An antibody Fv against a RelE/ParE family toxin from Frigoriflavimonas asaccharolytica

Target, the type II toxin-antitoxin system RelE/ParE family toxin: MVGKITFTSRFIQQLDYLQQALYQEKYFSSIENVDVYIDKIYDYIEENIEKPTVRKNNQAKFKKHGKKYLKYKANQRTTWYIFFDDKDGKFLVNYIINNHSHTFSELL

Starting antibody Fv, with residues numbered sequentially along each chain: VH: QVQLVETGGGLVQPGGSLRLSCEASEINFSSDYMTWVRQAPGKGLEWVSLIFPDGKPYLSDSLKGRFTVSRDNSKNTMNLEMNSLRAGDTAVYYCARASDDGEVPMDVWGQGTTVTVSS VL: AIQLTQSPSSLSASVGDRVTITCQATHDLLDVLNWYQQKPGKAPKLLIYDADILHTGVPSRFSGSGFGTTFTFTISSLQPEDIATYFCHQPYLYVDIFGPGTKVEIK

Every structure and every binding effect described here was computed, not measured.

1. The first step was light-chain Leu93→Tyr, in the third light-chain loop. In the template, Leu93 packed against target His100. The replacement is predicted to leave the stability of the complex about where it was, so the template was kept. Tyr93 still packed on His100 and also reached target Glu106. The larger aromatic ring found more surface, but the extra contact probably added little at this spot.

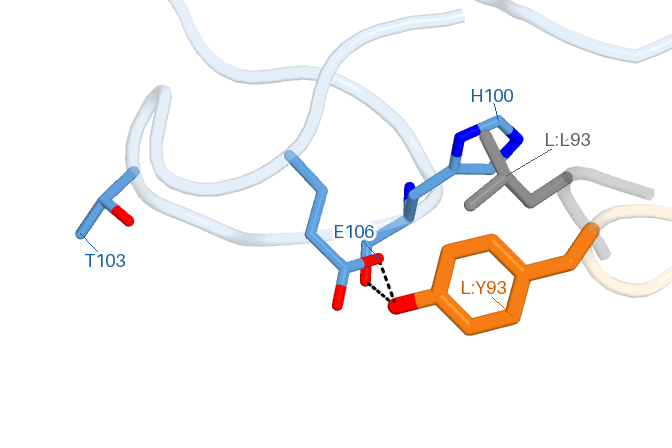
Light-chain Leu93→Tyr, with the old side chain in gray, the new one in orange and target residues His100, Thr103 and Glu106 in blue. Only one of the repeated predictions is pictured each time, with dashes for its possible hydrogen bonds; the text counts only contacts that most of the models share.

2. The same position was then given a smaller side chain, light-chain Leu93→Val. The residue being replaced was again the leucine resting on target His100. The variant is expected to bind about as well as the template, which did not change. Val93 kept the contact with His100. Elsewhere, light-chain Asp52 formed a salt bridge with target Arg55, and light-chain Phe67 packed on target Phe62. Valine and leucine are both nonpolar, which may be why the exchange mattered so little.

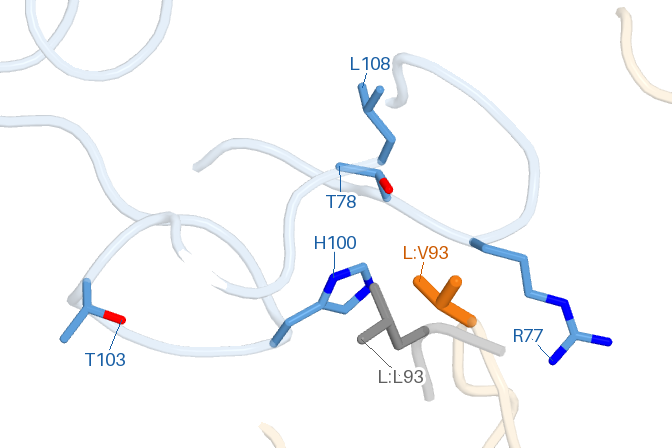
Light-chain Leu93→Val, drawn with target residues Arg77, Thr78, His100, Thr103 and Leu108.

3. Next came light-chain Asp50→Asn, in the second light-chain loop. Asp50 made salt bridges with two target lysines, Lys71 and Lys73. The replacement is predicted to destabilize the complex strongly, and the template stayed in place. The prediction gave no trustworthy placement of the variant on the target, so its new contacts cannot be read. Asparagine is close to aspartate in size but has no charge, so the likely cause is the loss of the negative charge facing the two lysines.

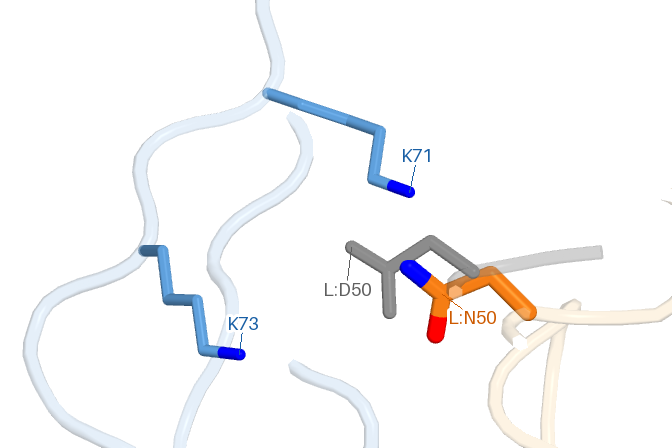
Light-chain Asp50→Asn, with target residues Lys71 and Lys73.

4. This step moved to the third heavy-chain loop with heavy-chain Val104→Ser. Val104 held target Gln76 through a hydrogen bond from its own backbone. The serine variant is expected to be a far weaker binder and was not carried forward. No reliable docked arrangement came out of the prediction. A backbone hydrogen bond does not by itself require a particular side chain, so the listed contact does not explain the result. The swap of a nonpolar side chain for a polar one may have disturbed the loop.

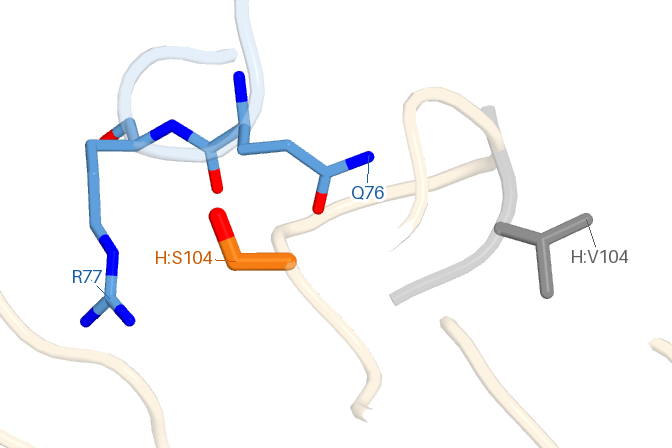
Heavy-chain Val104→Ser, the variant laid onto the earlier design's pose, with target residues Gln76 and Arg77.

5. One residue further along the same loop, the replacement was heavy-chain Pro105→Thr. Pro105 made only marginal contact with target Gln76. The change is predicted to destabilize the complex, a plain loss rather than an extreme one, and the template remained. The variant's position on the target could not be predicted with confidence. So slight a contact does not account for the loss. Proline is unusually rigid, and the loop may depend on that stiffness.

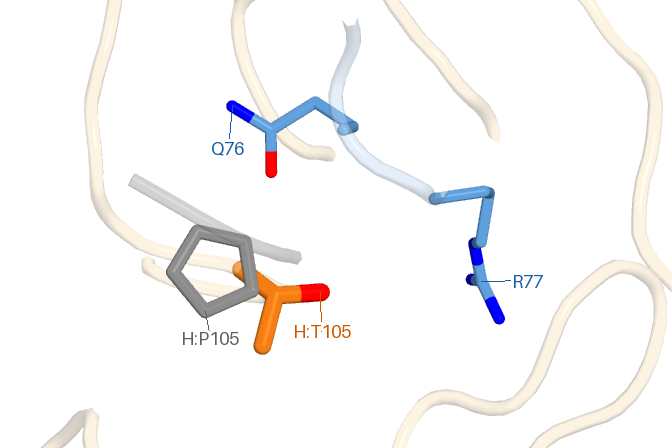
Heavy-chain Pro105→Thr, with target residues Gln76 and Arg77.

6. In the second heavy-chain loop, the step was heavy-chain Phe52→His. Phe52 packed its ring against target Arg77. With histidine there, the design is expected to be a much weaker binder, and the template was retained. The model did not settle on a dependable pose, leaving no new contacts to compare. Histidine is smaller and more polar than phenylalanine and can carry a positive charge, which probably makes it a poor partner for an arginine.

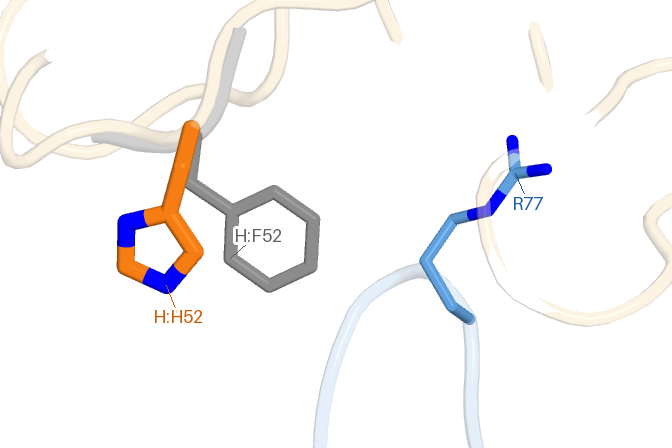
Heavy-chain Phe52→His, with target residue Arg77.

7. Heavy-chain Ala98→Val followed, at the start of the third heavy-chain loop's contact with the target. Ala98 packed on target Gln76. The replacement is predicted to destabilize the complex by a large margin, so alanine stayed. Once more the binding arrangement was too uncertain to interpret. Valine is nonpolar like alanine but bulkier, which suggests that space beside Gln76 is tight.

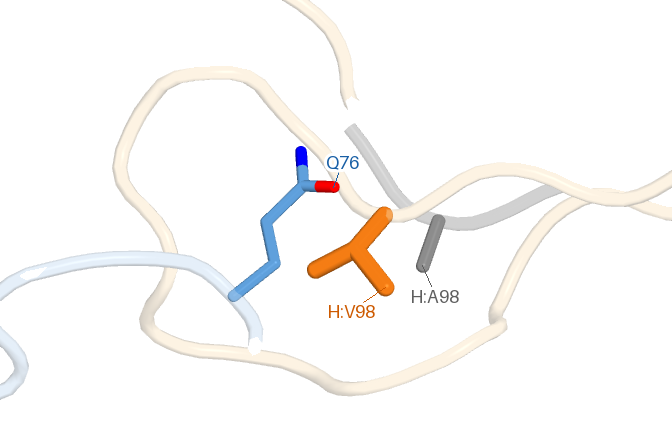
Heavy-chain Ala98→Val, with target residue Gln76.

8. The first light-chain loop was changed by light-chain Leu30→Phe. Leu30 packed on four target residues: Phe62, Tyr81, Ile97 and Asn99. The phenylalanine variant is predicted to stabilize the complex and became the new template. Phe30 kept all four contacts and added target Asn98 and Ser101, while light-chain Asp52 gained a salt bridge with target Arg55. That same salt bridge appeared in step 2 without any predicted benefit, so the larger aromatic side chain filling more of this partly greasy patch is the likelier reason.

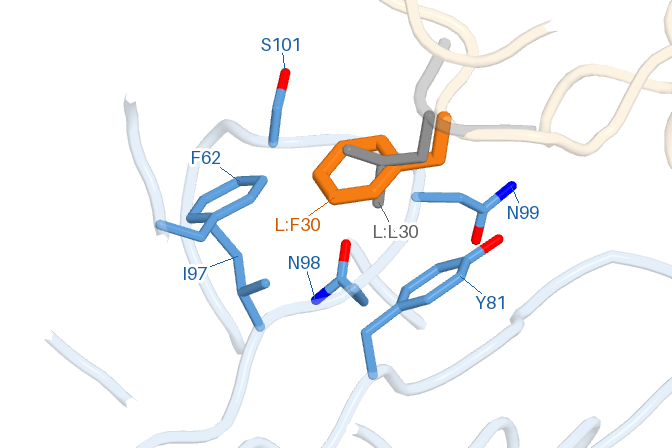
Light-chain Leu30→Phe, with target residues Phe62, Tyr81, Ile97, Asn98, Asn99 and Ser101.

9. On this new template, the step was heavy-chain Asp100→Leu, in the third heavy-chain loop. Asp100 lay at the margin of target Asn75 and Gln76. The leucine variant is expected to be a weaker binder, and the template was left alone. Leu100 touched the same two residues just as lightly, and heavy-chain Glu103 lost its packing on target Lys73. A nonpolar side chain probably has little to offer two polar neighbors.

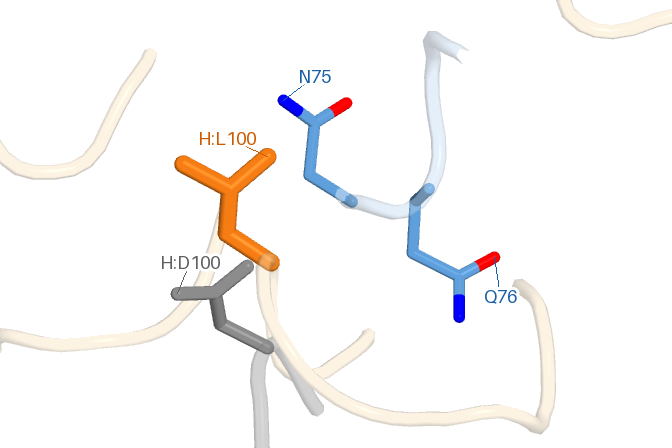
Heavy-chain Asp100→Leu, with target residues Asn75 and Gln76.

10. Position 30 was revisited with light-chain Phe30→Ser. Phe30 packed on target Phe62, Tyr81, Ile97, Asn98, Asn99 and Ser101. The replacement is predicted to destabilize the complex severely, and phenylalanine was kept. Ser30 retained only Tyr81, which it packed on and hydrogen-bonded. Light-chain Asp31 and Asp50 lost their packing on target Lys71, and light-chain Asp52 lost its salt bridge with Arg55. There were gains as well: light-chain Phe67 packed on Phe62, and the backbone of light-chain Leu93 hydrogen-bonded to target Arg77 and His100. These apparently could not make up for a small polar side chain in place of a large aromatic one.

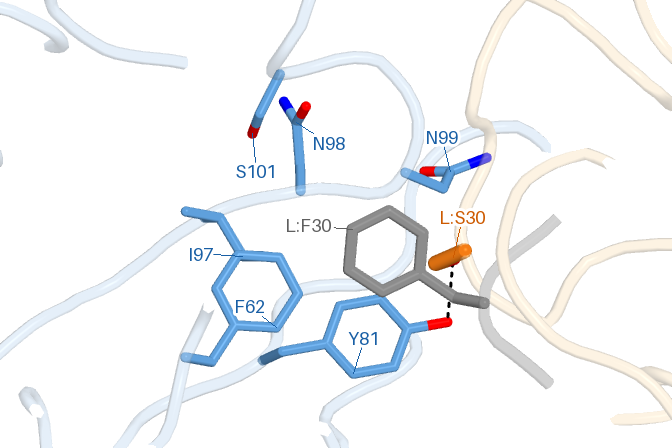
Light-chain Phe30→Ser, with target residues Phe62, Tyr81, Ile97, Asn98, Asn99 and Ser101.

11. Two residues earlier in that loop, the replacement was light-chain Asp28→Ser. Asp28 formed a salt bridge with target Lys61. The variant is predicted neither to stabilize nor to destabilize the complex noticeably, and the template stood. Ser28 merely grazed target Asn99 and Ser101. Meanwhile light-chain Pro91 packed on target Arg77, and light-chain Tyr94 on target Leu107. Those new contacts may have offset the lost charge pair.

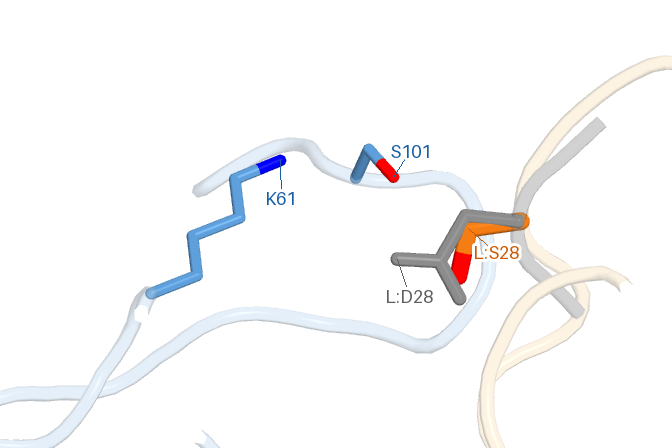
Light-chain Asp28→Ser, with target residues Lys61 and Ser101.

12. Back in the third heavy-chain loop, the step was heavy-chain Glu103→Ser. Glu103 held target Lys73 in two ways, by a backbone hydrogen bond and by packing of its side chain. The serine variant is expected to bind about as strongly as the template, which carried on unchanged. Ser103 kept the backbone hydrogen bond and lost the packing. The backbone contact is probably the more useful of the two.

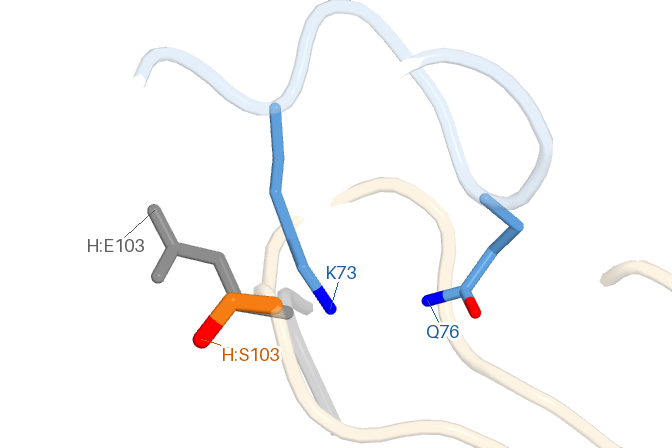
Heavy-chain Glu103→Ser, with target residues Lys73 and Gln76.

13. The neighboring residue was changed by heavy-chain Gly102→Asn. Gly102 contributed a backbone hydrogen bond to target Gln76. With asparagine, the design is expected to be a stronger binder, and it took over as the template. Asn102 kept that hydrogen bond, and its side chain made no listed contact of its own. The gains were at heavy-chain Asp100, which now packed on target Asn75 and used its side chain to hydrogen-bond to the backbone of Gln76. The benefit therefore looks indirect, perhaps through a shift in the loop.

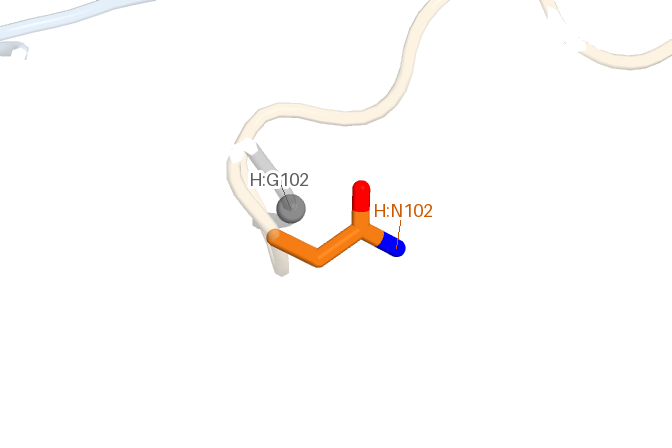
Heavy-chain Gly102→Asn, where no target residue is close enough to be drawn.

14. The next step was light-chain Asp31→Tyr, in the first light-chain loop. Asp31 made salt bridges with target Arg55 and Lys71, packed on Lys71 and Tyr81, and hydrogen-bonded to Tyr81. The tyrosine variant is predicted to destabilize the complex greatly and was left behind. Its pose was not reliable enough to show what Tyr31 would touch. The probable reason is that an uncharged, much bulkier side chain cannot replace a negative charge between an arginine and a lysine.

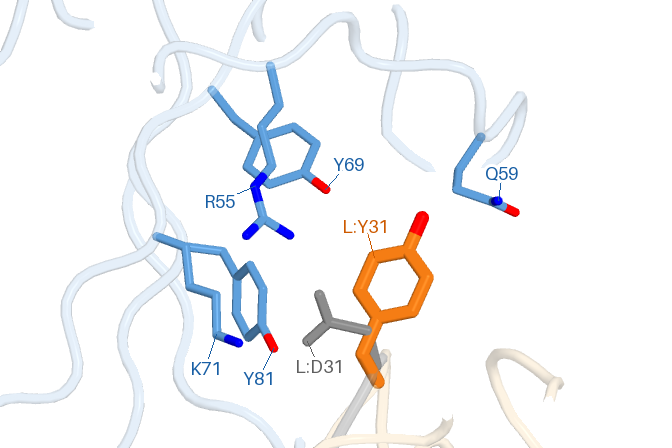
Light-chain Asp31→Tyr, with target residues Arg55, Gln59, Tyr69, Lys71 and Tyr81.

15. Heavy-chain Val104 came up again, this time as heavy-chain Val104→Ile. The valine's contact was still its backbone hydrogen bond to target Gln76. No real change in binding is expected, and valine remained in the template. Ile104 made the same hydrogen bond. Isoleucine is nonpolar like valine and only slightly larger, which fits the idea from step 4 that this position needs a nonpolar side chain.

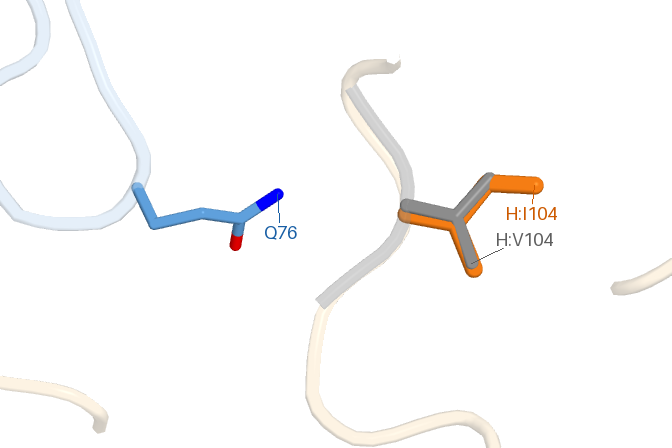
Heavy-chain Val104→Ile, with target residue Gln76.

16. Heavy-chain Phe52→Tyr returned to the second heavy-chain loop. In the current template, Phe52 made only light contact with target Arg77. The tyrosine variant is predicted to be about as stable in complex as the template, which was not replaced. Tyr52 packed more fully on Arg77, with no predicted gain to show for it. Tyrosine keeps the large aromatic ring that histidine lacked in step 6, which may be why it was tolerated.

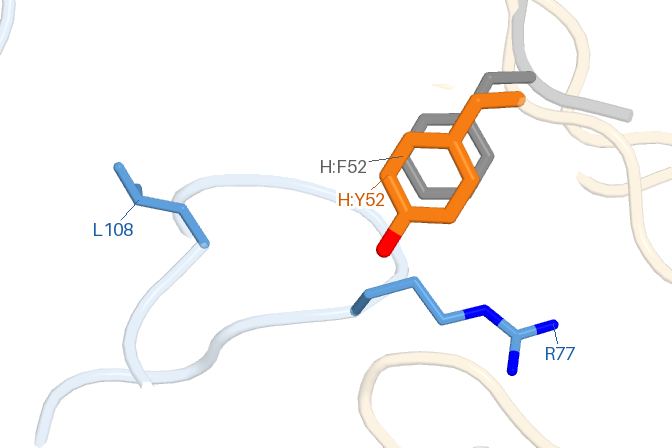
Heavy-chain Phe52→Tyr, with target residues Arg77 and Leu108.

17. In the third light-chain loop, the step was light-chain Tyr92→Gly. Tyr92 packed on target His100 and made a backbone hydrogen bond to target Arg77. The glycine variant is predicted to stabilize the complex, and it was carried forward. Gly92 gave up the packing but kept the hydrogen bond. Around it, light-chain Asp28 packed on target His102, and light-chain Leu93 and Tyr94 both packed on target Phe104. Removing the bulky ring may have let these neighbors settle closer to the target.

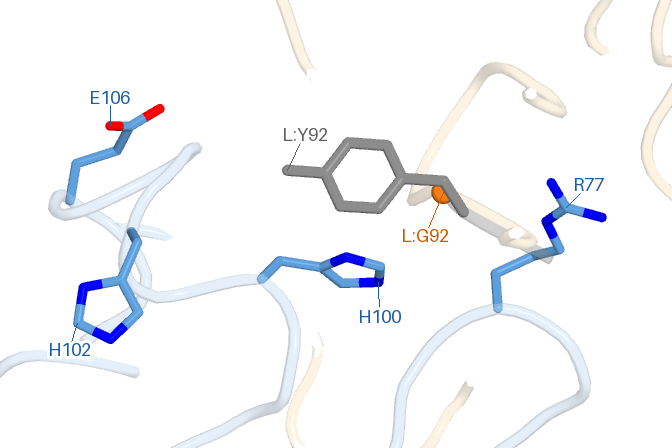
Light-chain Tyr92→Gly, with target residues Arg77, His100, His102 and Glu106.

The overall best design is the one from step 17, carrying light-chain Leu30→Phe, heavy-chain Gly102→Asn and light-chain Tyr92→Gly. It is expected to be a far stronger binder than the starting design: VH: QVQLVETGGGLVQPGGSLRLSCEASEINFSSDYMTWVRQAPGKGLEWVSLIFPDGKPYLSDSLKGRFTVSRDNSKNTMNLEMNSLRAGDTAVYYCARASDDNEVPMDVWGQGTTVTVSS VL: AIQLTQSPSSLSASVGDRVTITCQATHDLFDVLNWYQQKPGKAPKLLIYDADILHTGVPSRFSGSGFGTTFTFTISSLQPEDIATYFCHQPGLYVDIFGPGTKVEIK

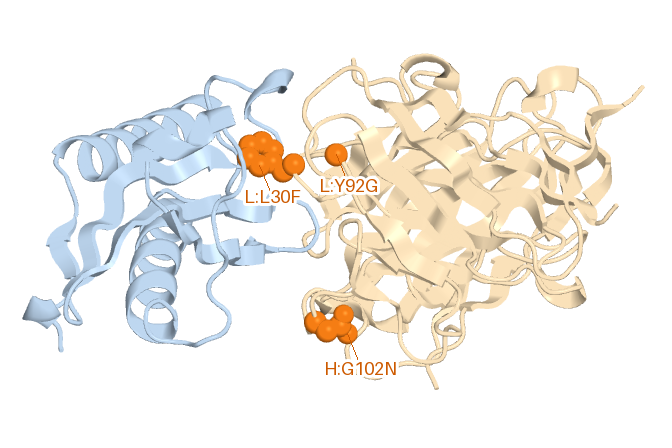
The whole final complex, with the target in pale blue, the binder in pale orange and the side chains that differ from the start as orange spheres.

What this target wants from a binder, as far as the predictions favor anything, is negative charge in the right places, one large aromatic side chain in a greasy pocket and a closely fitted heavy-chain loop.

On the light chain, position 30 carries much of the interface. Phenylalanine was favored over leucine, and serine was strongly disfavored, so a large nonpolar side chain belongs against target Phe62, Tyr81 and Ile97. Asp31 and Asp50 face target Arg55, Lys71 and Lys73, and the one replacement tried at each, both uncharged, was predicted to be very costly. Asp28 looks less critical, since serine was tolerated there, although that was tested before Tyr92→Gly brought Asp28 onto His102. Glycine is favored at position 92, probably for the sake of its neighbors. Position 93 accepted leucine, valine and tyrosine alike, but it was tested before its surroundings changed.

On the heavy chain, position 52 calls for a large aromatic side chain against target Arg77. Phenylalanine and tyrosine ranked alike, while histidine should be avoided. Position 98 should stay small, as even valine was too much. Position 104 appears to need a nonpolar side chain, either valine or isoleucine, and Pro105 is better left alone. Asp100 is preferred to leucine beside target Asn75 and Gln76, and Asn102 seems to help it make its contacts. Glu103 can become serine at little predicted cost, provided the backbone hydrogen bond to Lys73 survives.